Mutating an antibody Fv against a DUF3828 protein

The target is a DUF3828 domain-containing protein from Enterobacteriaceae.

Target sequence: MAGHSDPIERAVKFNSWYVNQINKDIFPITDGNEIDKYVTASTMKKLRHAQDPRYADEEFYEADIFLKAQYVGDDWPQNVTAIAGDTDPVCVNVYIAFGKKKDHIVIDCMVKEDNLWKVQSVSAVEFSRNLTIPN

Starting Fv, numbered sequentially along each chain: VH: EVQLVESGGGLVQPDGSLRLSCAVSGYFDYDQDFINWIRQAPGKGLEWVASVYQGDDEAYNPSVKGRITISRDDSKNTFYLQMNSLRAEDTAVYYCARQEVSSGGSYIAVWGQGTLVTVSS VL: DIQLTQSPSSLSASVGDRVTITCRASQSISKNGNGFFNWYQQKPGKAPKLLIYAESRLESGVPSRFSGSGSGTDFTLTISSLQPEDFATYYCQQRRFSKNTFGQGTKVEIK

Here is the predicted structure of the unmutated complex.
């Protein structure tokens, strides 16, 4: 894969690939190692440790760490869009929207590892819990 | 206490259309609680049809793709299942069901009484 | 898609019998993959009723003679001493993200 690395393109590529894997009932954290191309080694170590049955516990429901959701909308796999970005001292932050409505948004903290832009962490944009609150 | 009441079922001809309603009463968290439509053909098992999630994100059983649309109207506390191009195999009792999420679980704890759709030639 | 196969499809049993129903998933069901496994009871003419959620947790109001176990691909519902009100059809269900699948059902009949 020669050519320039663009953290925005990499974030879009990762999220598109990831949501399509989930939609095919593949869990990339444990099913193979392709995710290592997109996510930093330190983050993958933490995530794989958490998936070990000896350390996983039974009591907590948890949204998917990358999608920040307990579901995948039917239009998400074909509609992954970078809608904004900013930079801080640690990351290039890329705002990724899922779906045609672009109302499910995550923030990828992109860092450079081995000359590739990779996801270090993912934050949720808080969900709108109020559907309508006029004045 | 949440209650779900389905309506809109009935007899319809093949290739016809029908809209089912699910009226919600009681407390319902539109951001955390998911509505499912589940159907059961006479003498058969349960089959998931469609779900609507927060932000009006939707998911469908592939068997109904393109013919069925789920939606909601928050102002009326009502969810809808629009069914088009109906076939004999769509004959079933249709349940509206609330998926609950709690510590350690995601399950369907609240079911409506069901509404019967009969597609006859 | 994940498929669930229940065994047996039906059984006849007497009051007091221990009943075991199994459900096999075509792929592993893991909470870490946002997957959950549940059991429901349905009596004729009625909507289903939740019995067991998260593989083994008993829903409020469900008698303690019901228990669930299993992980991965193999799950079991057990009724330790069958009562007259337990003659019903039982369904396993999995949820993984947006995907919902039910087993074909197991009908428990009086012998």
């Amino acid at each position: 894969m020669a050519g320039h690395s663009d953290p925005i393109e990499r974030a879009v590529k990762f999220n598109s690939w990831y949501v399509n894997q989930i939609n095919k009932d593949i869990f990339p954290i444990t099913d193979g190692n392709e995710i290592d191309k997109y996510v930093t080694a330190s983050t993958m170590k933490k995530l794989r440790h958490a998936q070990d049955p000896r350390y996983a516990d039974e009591e907590f429901y948890e949204a998917d760490i990358f999608l920040k959701a307990q579901y995948v909308g039917d239009d998400w796999p074909q509609n992954v869009t970078a809608i904004a970005g900013d930079t801080d001292p640690v990351c290039v932050n890329v705002y990724i929207a899922f779906g045609k409505k672009k109302d499910h948004i995550v923030i990828d903290c992109m860092v450079k590892e081995d000359n590739l832009w990779k996801v270090q962490s993912v934050s949720a944009v808080e969900f709108s819990r109020n559907l309508t609150i006029p004045n | 206490e949440v209650q779900l009441v389905e309506s809109g079922g009935g007899l319809v001809q093949p290739d016809g259309s029908l809209r089912l309603s699910c009226a919600v009463s009681g407390y319902f968290d539109y951001d955390q609680d998911f509505i499912n439509w589940i159907r059961q053909a006479p003498g058969k098992g349960l089959e998931w049809v469609a779900s609507v999630y927060q932000g009006d994100d939707e998911a469908y059983n592939p068997s109904v793709k393109g013919r069925i649309t789920i939606s909601r109207d928050d102002s009326k506390n009502t969810f809808y299942l629009q069914m088009n191009s109906l076939r004999a195999e769509d004959t079933a009792v249709y349940y509206c069901a609330r998926q609950e999420v709690s510590s350690g679980g995601s399950y369907i704890a609240v079911w409506g009484q069901g509404t019967l759709v009969t597609v006859s030639s | 898609d994940i498929q669930l196969t229940q065994s047996p499809s039906s059984l006849s049993a007497s009051v007091g019998d221990r009943v075991t129903i199994t459900c096999r998933a075509s792929q592993s069901i893991s909470k870490n993959g946002n997957g959950f496994f549940n059991w429901y009871q349905q009596k004729p003419g009625k909507a289903p009723k939740l019995l067991i959620y998260a593989e083994s947790r008993l829903e409020s109001g469900v008698p303690s003679r019901f228990s669930g176990s299993g992980s991965g691909t193999d799950f079991t519902l057990t009724i330790s001493s069958l009562q007259p009100e337990d003659f019903a059809t039982y369904y396993c269900q999995q949820r993984r993200f947006s995907k919902n699948t039910f087993g074909q059902g197991t009908k428990v009949e009086i012998k």

All structures and outcomes here come from computed predictions, not from measurements.

1. What happens when heavy-chain Asp31 goes to Phe and Phe34 to Ile? Prediction: the candidate scores far below the starting design, our first reference. Asp31 originally rests against target Arg129, and Phe34 against target Tyr71. The mutant cannot be placed reliably. Losing a complementary charge or an aromatic contact could be responsible, but the two are not separated.

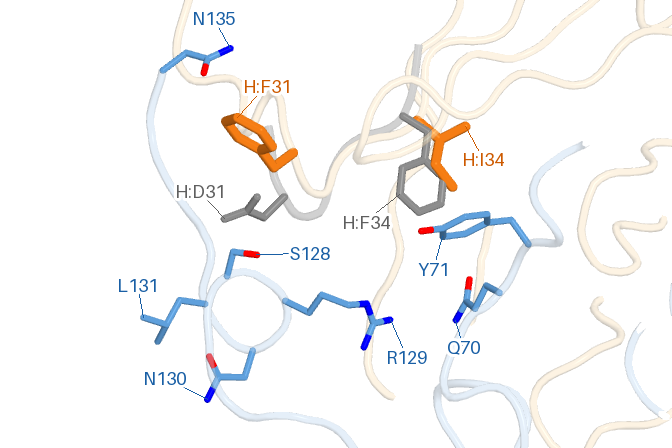
Heavy-chain Asp31 to Phe and Phe34 to Ile near target Tyr71 and Arg129, with old side chains gray, new ones orange and target residues blue. Dashes in these pictures mark polar contacts in a single prediction; some don't hold up in repeat predictions, and the text doesn't count them.

2. How does heavy-chain Ser106 to Asp fare? Prediction: modelled binding is greatly reduced. This CDR-H3 serine has no consistent target contact, yet with aspartate the complex becomes uncertain. The added charge may be unwelcome, but the contacts do not explain the result.

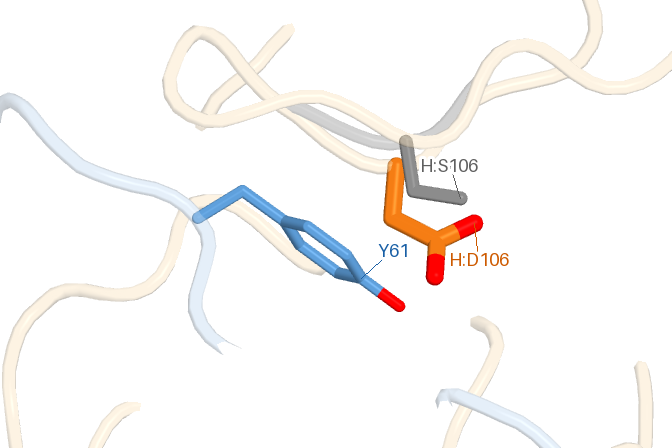
Heavy-chain Ser106 to Asp, overlaid on the reference pose near target Tyr61.

3. What does heavy-chain Tyr60 to Trp do? Prediction: it scores far below the reference. Tyr60, in CDR-H2, hydrogen-bonds through its backbone to target Asp74. Tryptophan has the same backbone but yields no dependable arrangement, so its larger ring may be hard to accommodate.

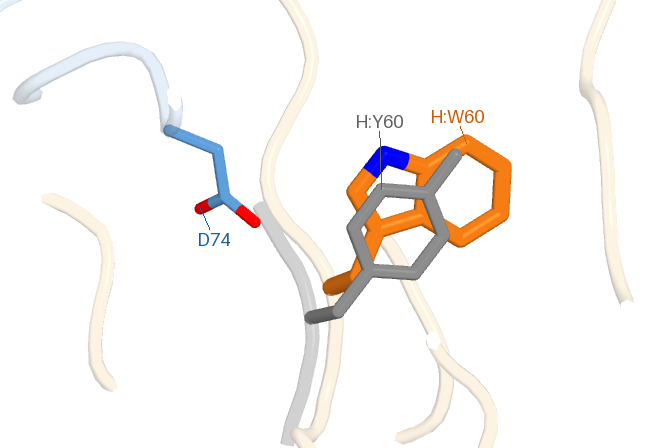
Heavy-chain Tyr60 to Trp beside target Asp74.

4. What about heavy-chain Gln54 to Pro? Prediction: computed binding is improved, and this candidate becomes the reference. Both residues pack against target Tyr71. Elsewhere, heavy-chain Lys65 gains a salt bridge to target Asp74 and light-chain Asn34 a hydrogen bond to target Asp64, while heavy-chain Asp57 loses its hydrogen bond to Tyr71. Proline restricts the backbone and may hold CDR-H2 in a suitable shape.

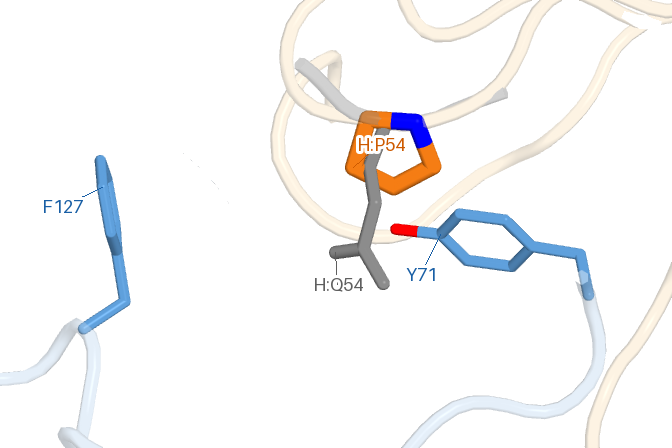
Heavy-chain Gln54 to Pro with target Tyr71 and Phe127.

5. How do light-chain Asn32 to Tyr, Arg57 to Leu, Arg95 to Ser and Ser98 to Glu act together? Prediction: expected binding is sharply reduced. In the reference, Asn32 touches target Tyr61, Arg95 hydrogen-bonds to target Gln70, and Ser98 to the backbone of target Val72; Arg57 has no regular partner. The new contacts are uncertain. Removing two arginines and adding a glutamate plausibly suits this acidic site poorly, though no single mutation can be blamed.

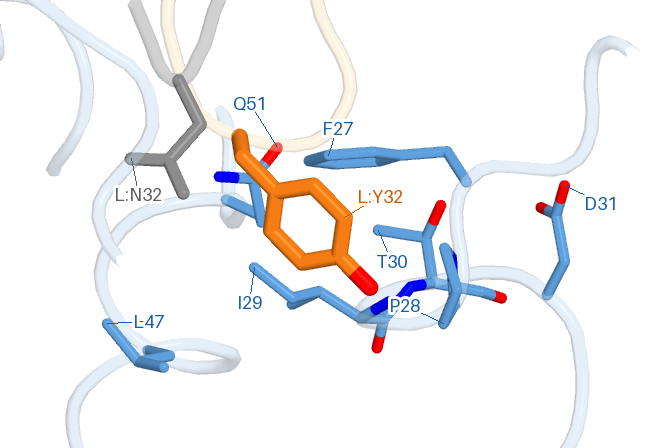
Light-chain Asn32 to Tyr, overlaid on the reference pose near target Phe27, Leu47 and Gln51.

6. What follows from heavy-chain Tyr53 to Ser with light-chain Asn32 to Glu? Prediction: the pair scores far below the reference. Tyr53 lies against target Tyr71 and Asn32 against target Tyr61, but no trustworthy complex emerges for their replacements. Serine gives up packing surface and glutamate adds negative charge; either could matter.

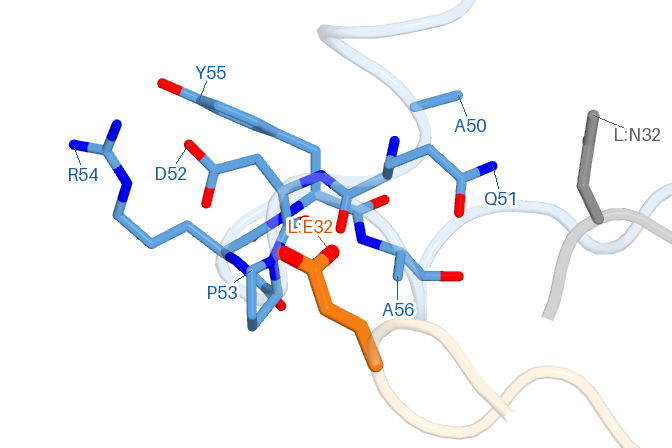
Light-chain Asn32 to Glu, superimposed on the reference pose near target Ala50, Gln51 and Asp52.

7. Where do heavy-chain Phe34 to Tyr and Ala59 to Pro lead? Prediction: modelled binding is much reduced. Phe34 packs against target Tyr71, while Ala59 only grazes target Val72 and Asp74. With the candidate's placement unresolved, a poorly accommodated hydroxyl and a backbone strained by proline both remain possibilities.

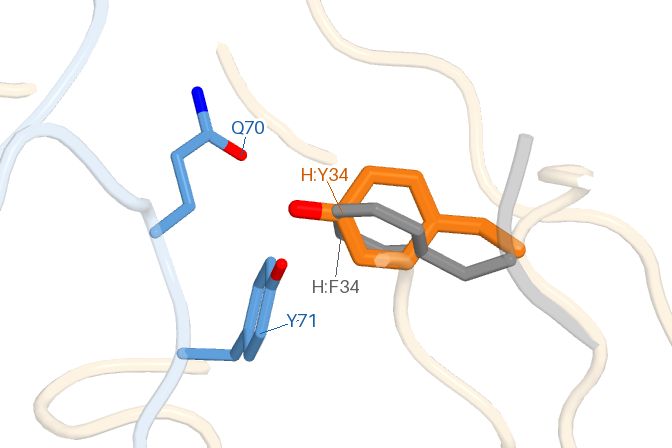
Heavy-chain Phe34 to Tyr, overlaid on the reference pose beside target Gln70 and Tyr71.

8. And heavy-chain Phe34 to Leu with Tyr60 to Thr? Prediction: this combination scores far below the reference. It replaces the ring that meets target Tyr71 and the residue whose backbone bonds to target Asp74, leaving no reliable model of the interface. One or both rings may help support this region.

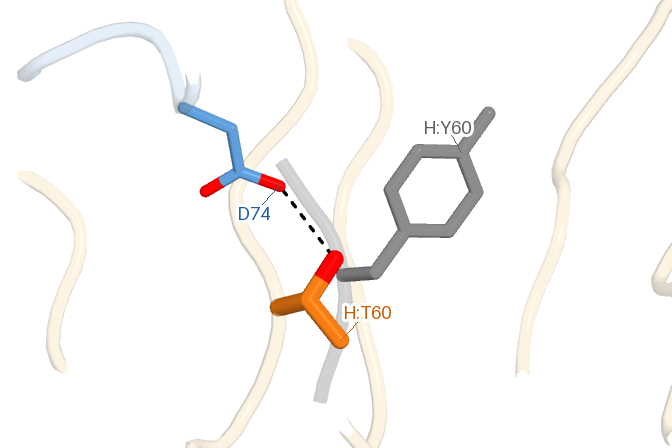
Heavy-chain Tyr60 to Thr beside target Asp74.

9. What comes of light-chain Arg96 to Phe and Phe97 to Tyr? Prediction: expected binding is improved, and both CDR-L3 mutations join the reference. Where Arg96 hydrogen-bonds to the backbone of target Asp25, Phe96 lies against target Ile22, Asp25 and Phe27. Tyr97 preserves the packing against target Ile22, Asp64, Leu67, Tyr71 and Val72 and adds a hydrogen bond to Asp64, while light-chain Asn34 loses its own. New hydrogen bonds also link heavy-chain Pro54 to target Tyr71, and light-chain Asn32 to target Ala50 and Gln51. Covering a hydrophobic patch and offering an acid a hydroxyl may each contribute.

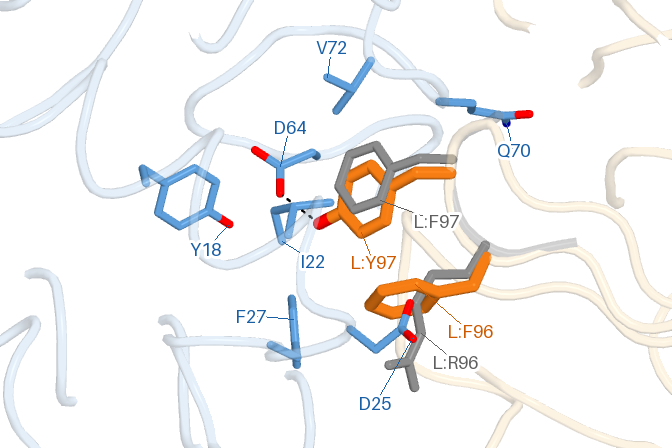
Light-chain Arg96 to Phe and Phe97 to Tyr among target Ile22, Asp25, Phe27, Asp64 and Val72.

10. How does heavy-chain Tyr53 to Val with light-chain Gly33 to Asp compare? Prediction: it scores far below the reference. The antibody sits differently, and Val53 lacks the tyrosine's contact with target Tyr71. Neither Gly33 nor Asp33 consistently meets the target. Valine may be too short, or replacing glycine may disturb CDR-L1.

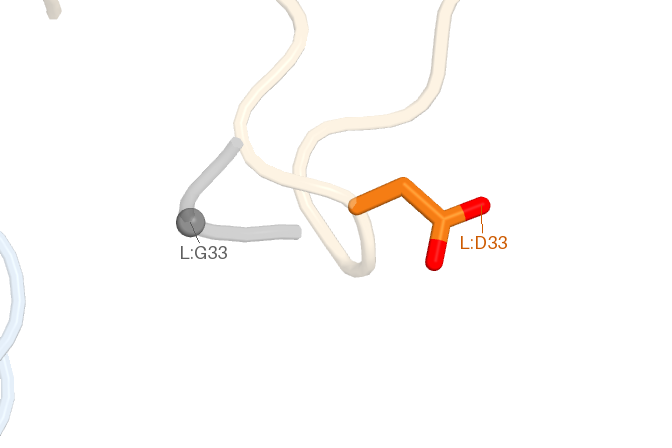
Light-chain Gly33 to Asp, with the old binder overlaid on the new pose and no target residue close enough to draw.

11. What is the effect of heavy-chain Tyr53 to Phe and Pro54 to Leu? Prediction: computed binding is strongly reduced. Both reference residues touch target Tyr71, and Pro54 also bonds to it through its backbone. The mutant has no convincing placement. Losing proline's rigidity would fit candidate 4, although the missing hydroxyl cannot be ruled out.

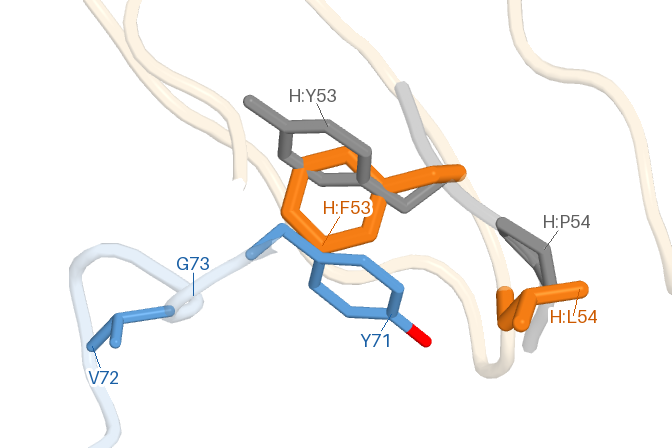
Heavy-chain Tyr53 to Phe and Pro54 to Leu, overlaid on the reference pose by target Tyr71, Val72 and Gly73.

12. What if light-chain Lys31 goes to Arg and Tyr97 to Asp? Prediction: the candidate scores far below the reference. Lys31 merely brushes target Gln51, whereas Tyr97 sits among hydrophobic residues and bonds to target Asp64. The new geometry is uncertain. Aspartate is the likelier cause, since it would put a negative charge near Asp64 in place of a ring, but it is not tested alone.

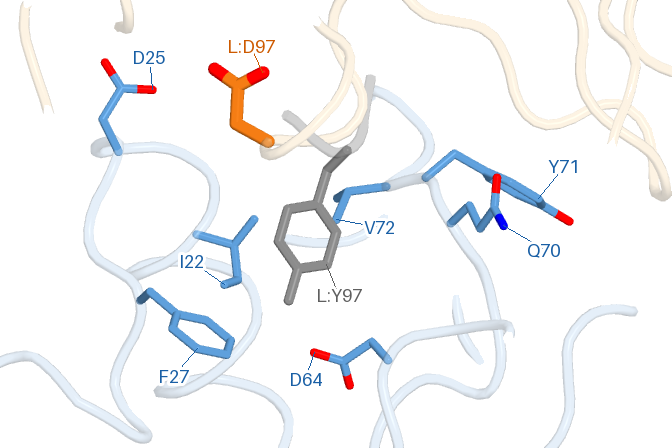
Light-chain Tyr97 to Asp, superimposed on the reference pose among target Ile22, Asp64, Tyr71 and Val72.

13. How do heavy-chain Gly55 to Arg and light-chain Asn34 to Met fare? Prediction: the candidate scores above the reference and replaces it. Gly55 scarcely reaches target Lys101 and Asp103, while Arg55 packs against target Asp103 and Phe127. Asn34 has no stable contact by now, but Met34 meets target Ala63, Asp64 and Gln70. Both longer side chains appear to fill unused space, perhaps outweighing the lost hydrogen bond from light-chain Asn32 to the backbone of target Glu59.

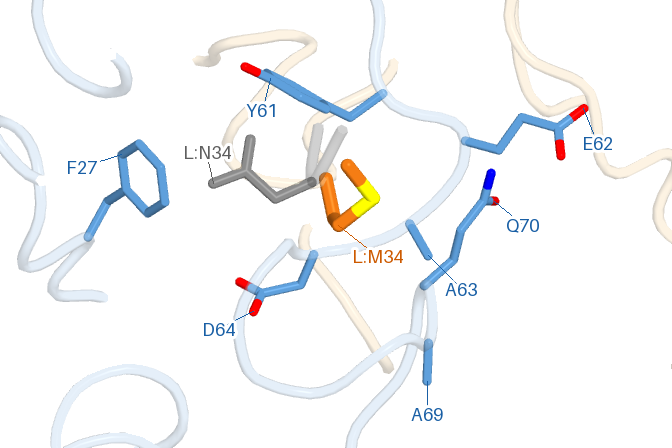
Light-chain Asn34 to Met near target Ala63, Asp64 and Gln70.

14. What results from heavy-chain Phe28 to Ile, Tyr53 to Leu and Ser103 to Asp, plus light-chain Asn100 to Ser? Prediction: modelled binding is improved, and all four are kept. Leu53 retains the packing against target Tyr71, so a ring is not essential here. Heavy-chain position 103 loses contact with target Glu62, and the other two positions have no lasting contact before or after. Elsewhere in the heavy chain, Phe34 regains packing against target Tyr71, Tyr60 settles against target Asp74, and Asp57 trades its Tyr71 packing for a salt bridge to target Lys101. Arg55 stops packing against target Asp103, and Ser106 loses a hydrogen bond to target Gln70. The gain may reflect this rearrangement, but cannot be assigned to one mutation.

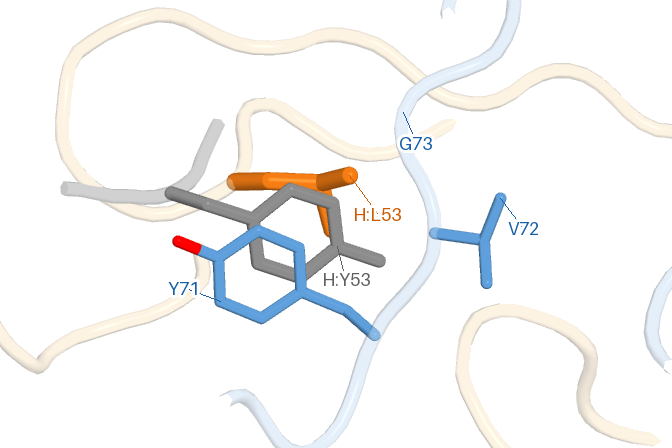
Heavy-chain Tyr53 to Leu beside target Tyr71, Val72 and Gly73.

Candidate 14 is the best overall, with predicted binding greatly improved over the start.

Final Fv: VH: EVQLVESGGGLVQPDGSLRLSCAVSGYIDYDQDFINWIRQAPGKGLEWVASVLPRDDEAYNPSVKGRITISRDDSKNTFYLQMNSLRAEDTAVYYCARQEVSDGGSYIAVWGQGTLVTVSS VL: DIQLTQSPSSLSASVGDRVTITCRASQSISKNGMGFFNWYQQKPGKAPKLLIYAESRLESGVPSRFSGSGSGTDFTLTISSLQPEDFATYYCQQRFYSKSTFGQGTKVEIK

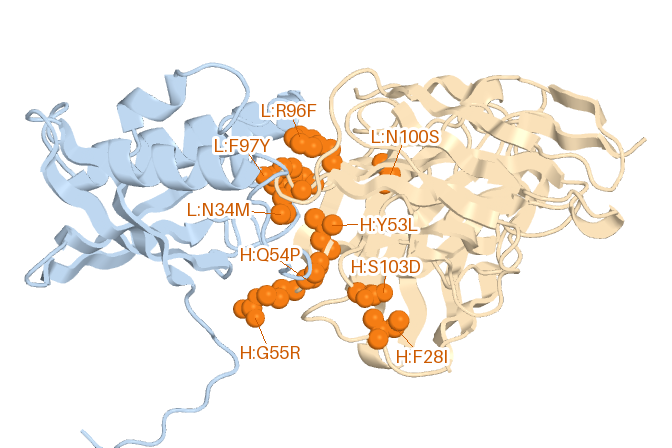
The final complex, with the target pale blue, the binder pale orange and side chains that differ from the start as orange spheres.

In the light chain, the predictions favor aromatic residues in CDR-L3: Phe96 against target Ile22 and Phe27, and Tyr97 against target Ile22 and Tyr71 with a hydrogen bond to Asp64. Polar neighbors flank them, with Arg95 bonding to target Gln70, Ser98 to the backbone of target Val72, and Lys99 pairing with target Asp25. Flexible, hydrophobic Met34 adds packing from CDR-L1.

In the heavy chain, they favor nonpolar Phe34, Leu53 and Pro54 around target Tyr71, with proline the only improvement tested alone. A long Arg55 reaches target Phe127, Asp57 pairs with target Lys101, and Tyr60 and Lys65 engage target Asp74.

The predictions argue most directly against heavy-chain Trp60 and Asp106. On evidence from combined mutations, they also discourage replacing heavy-chain Phe34 or Pro54, shrinking heavy-chain position 53 to Ser or Val, and placing acidic residues at light-chain positions 32, 33, 97 or 98.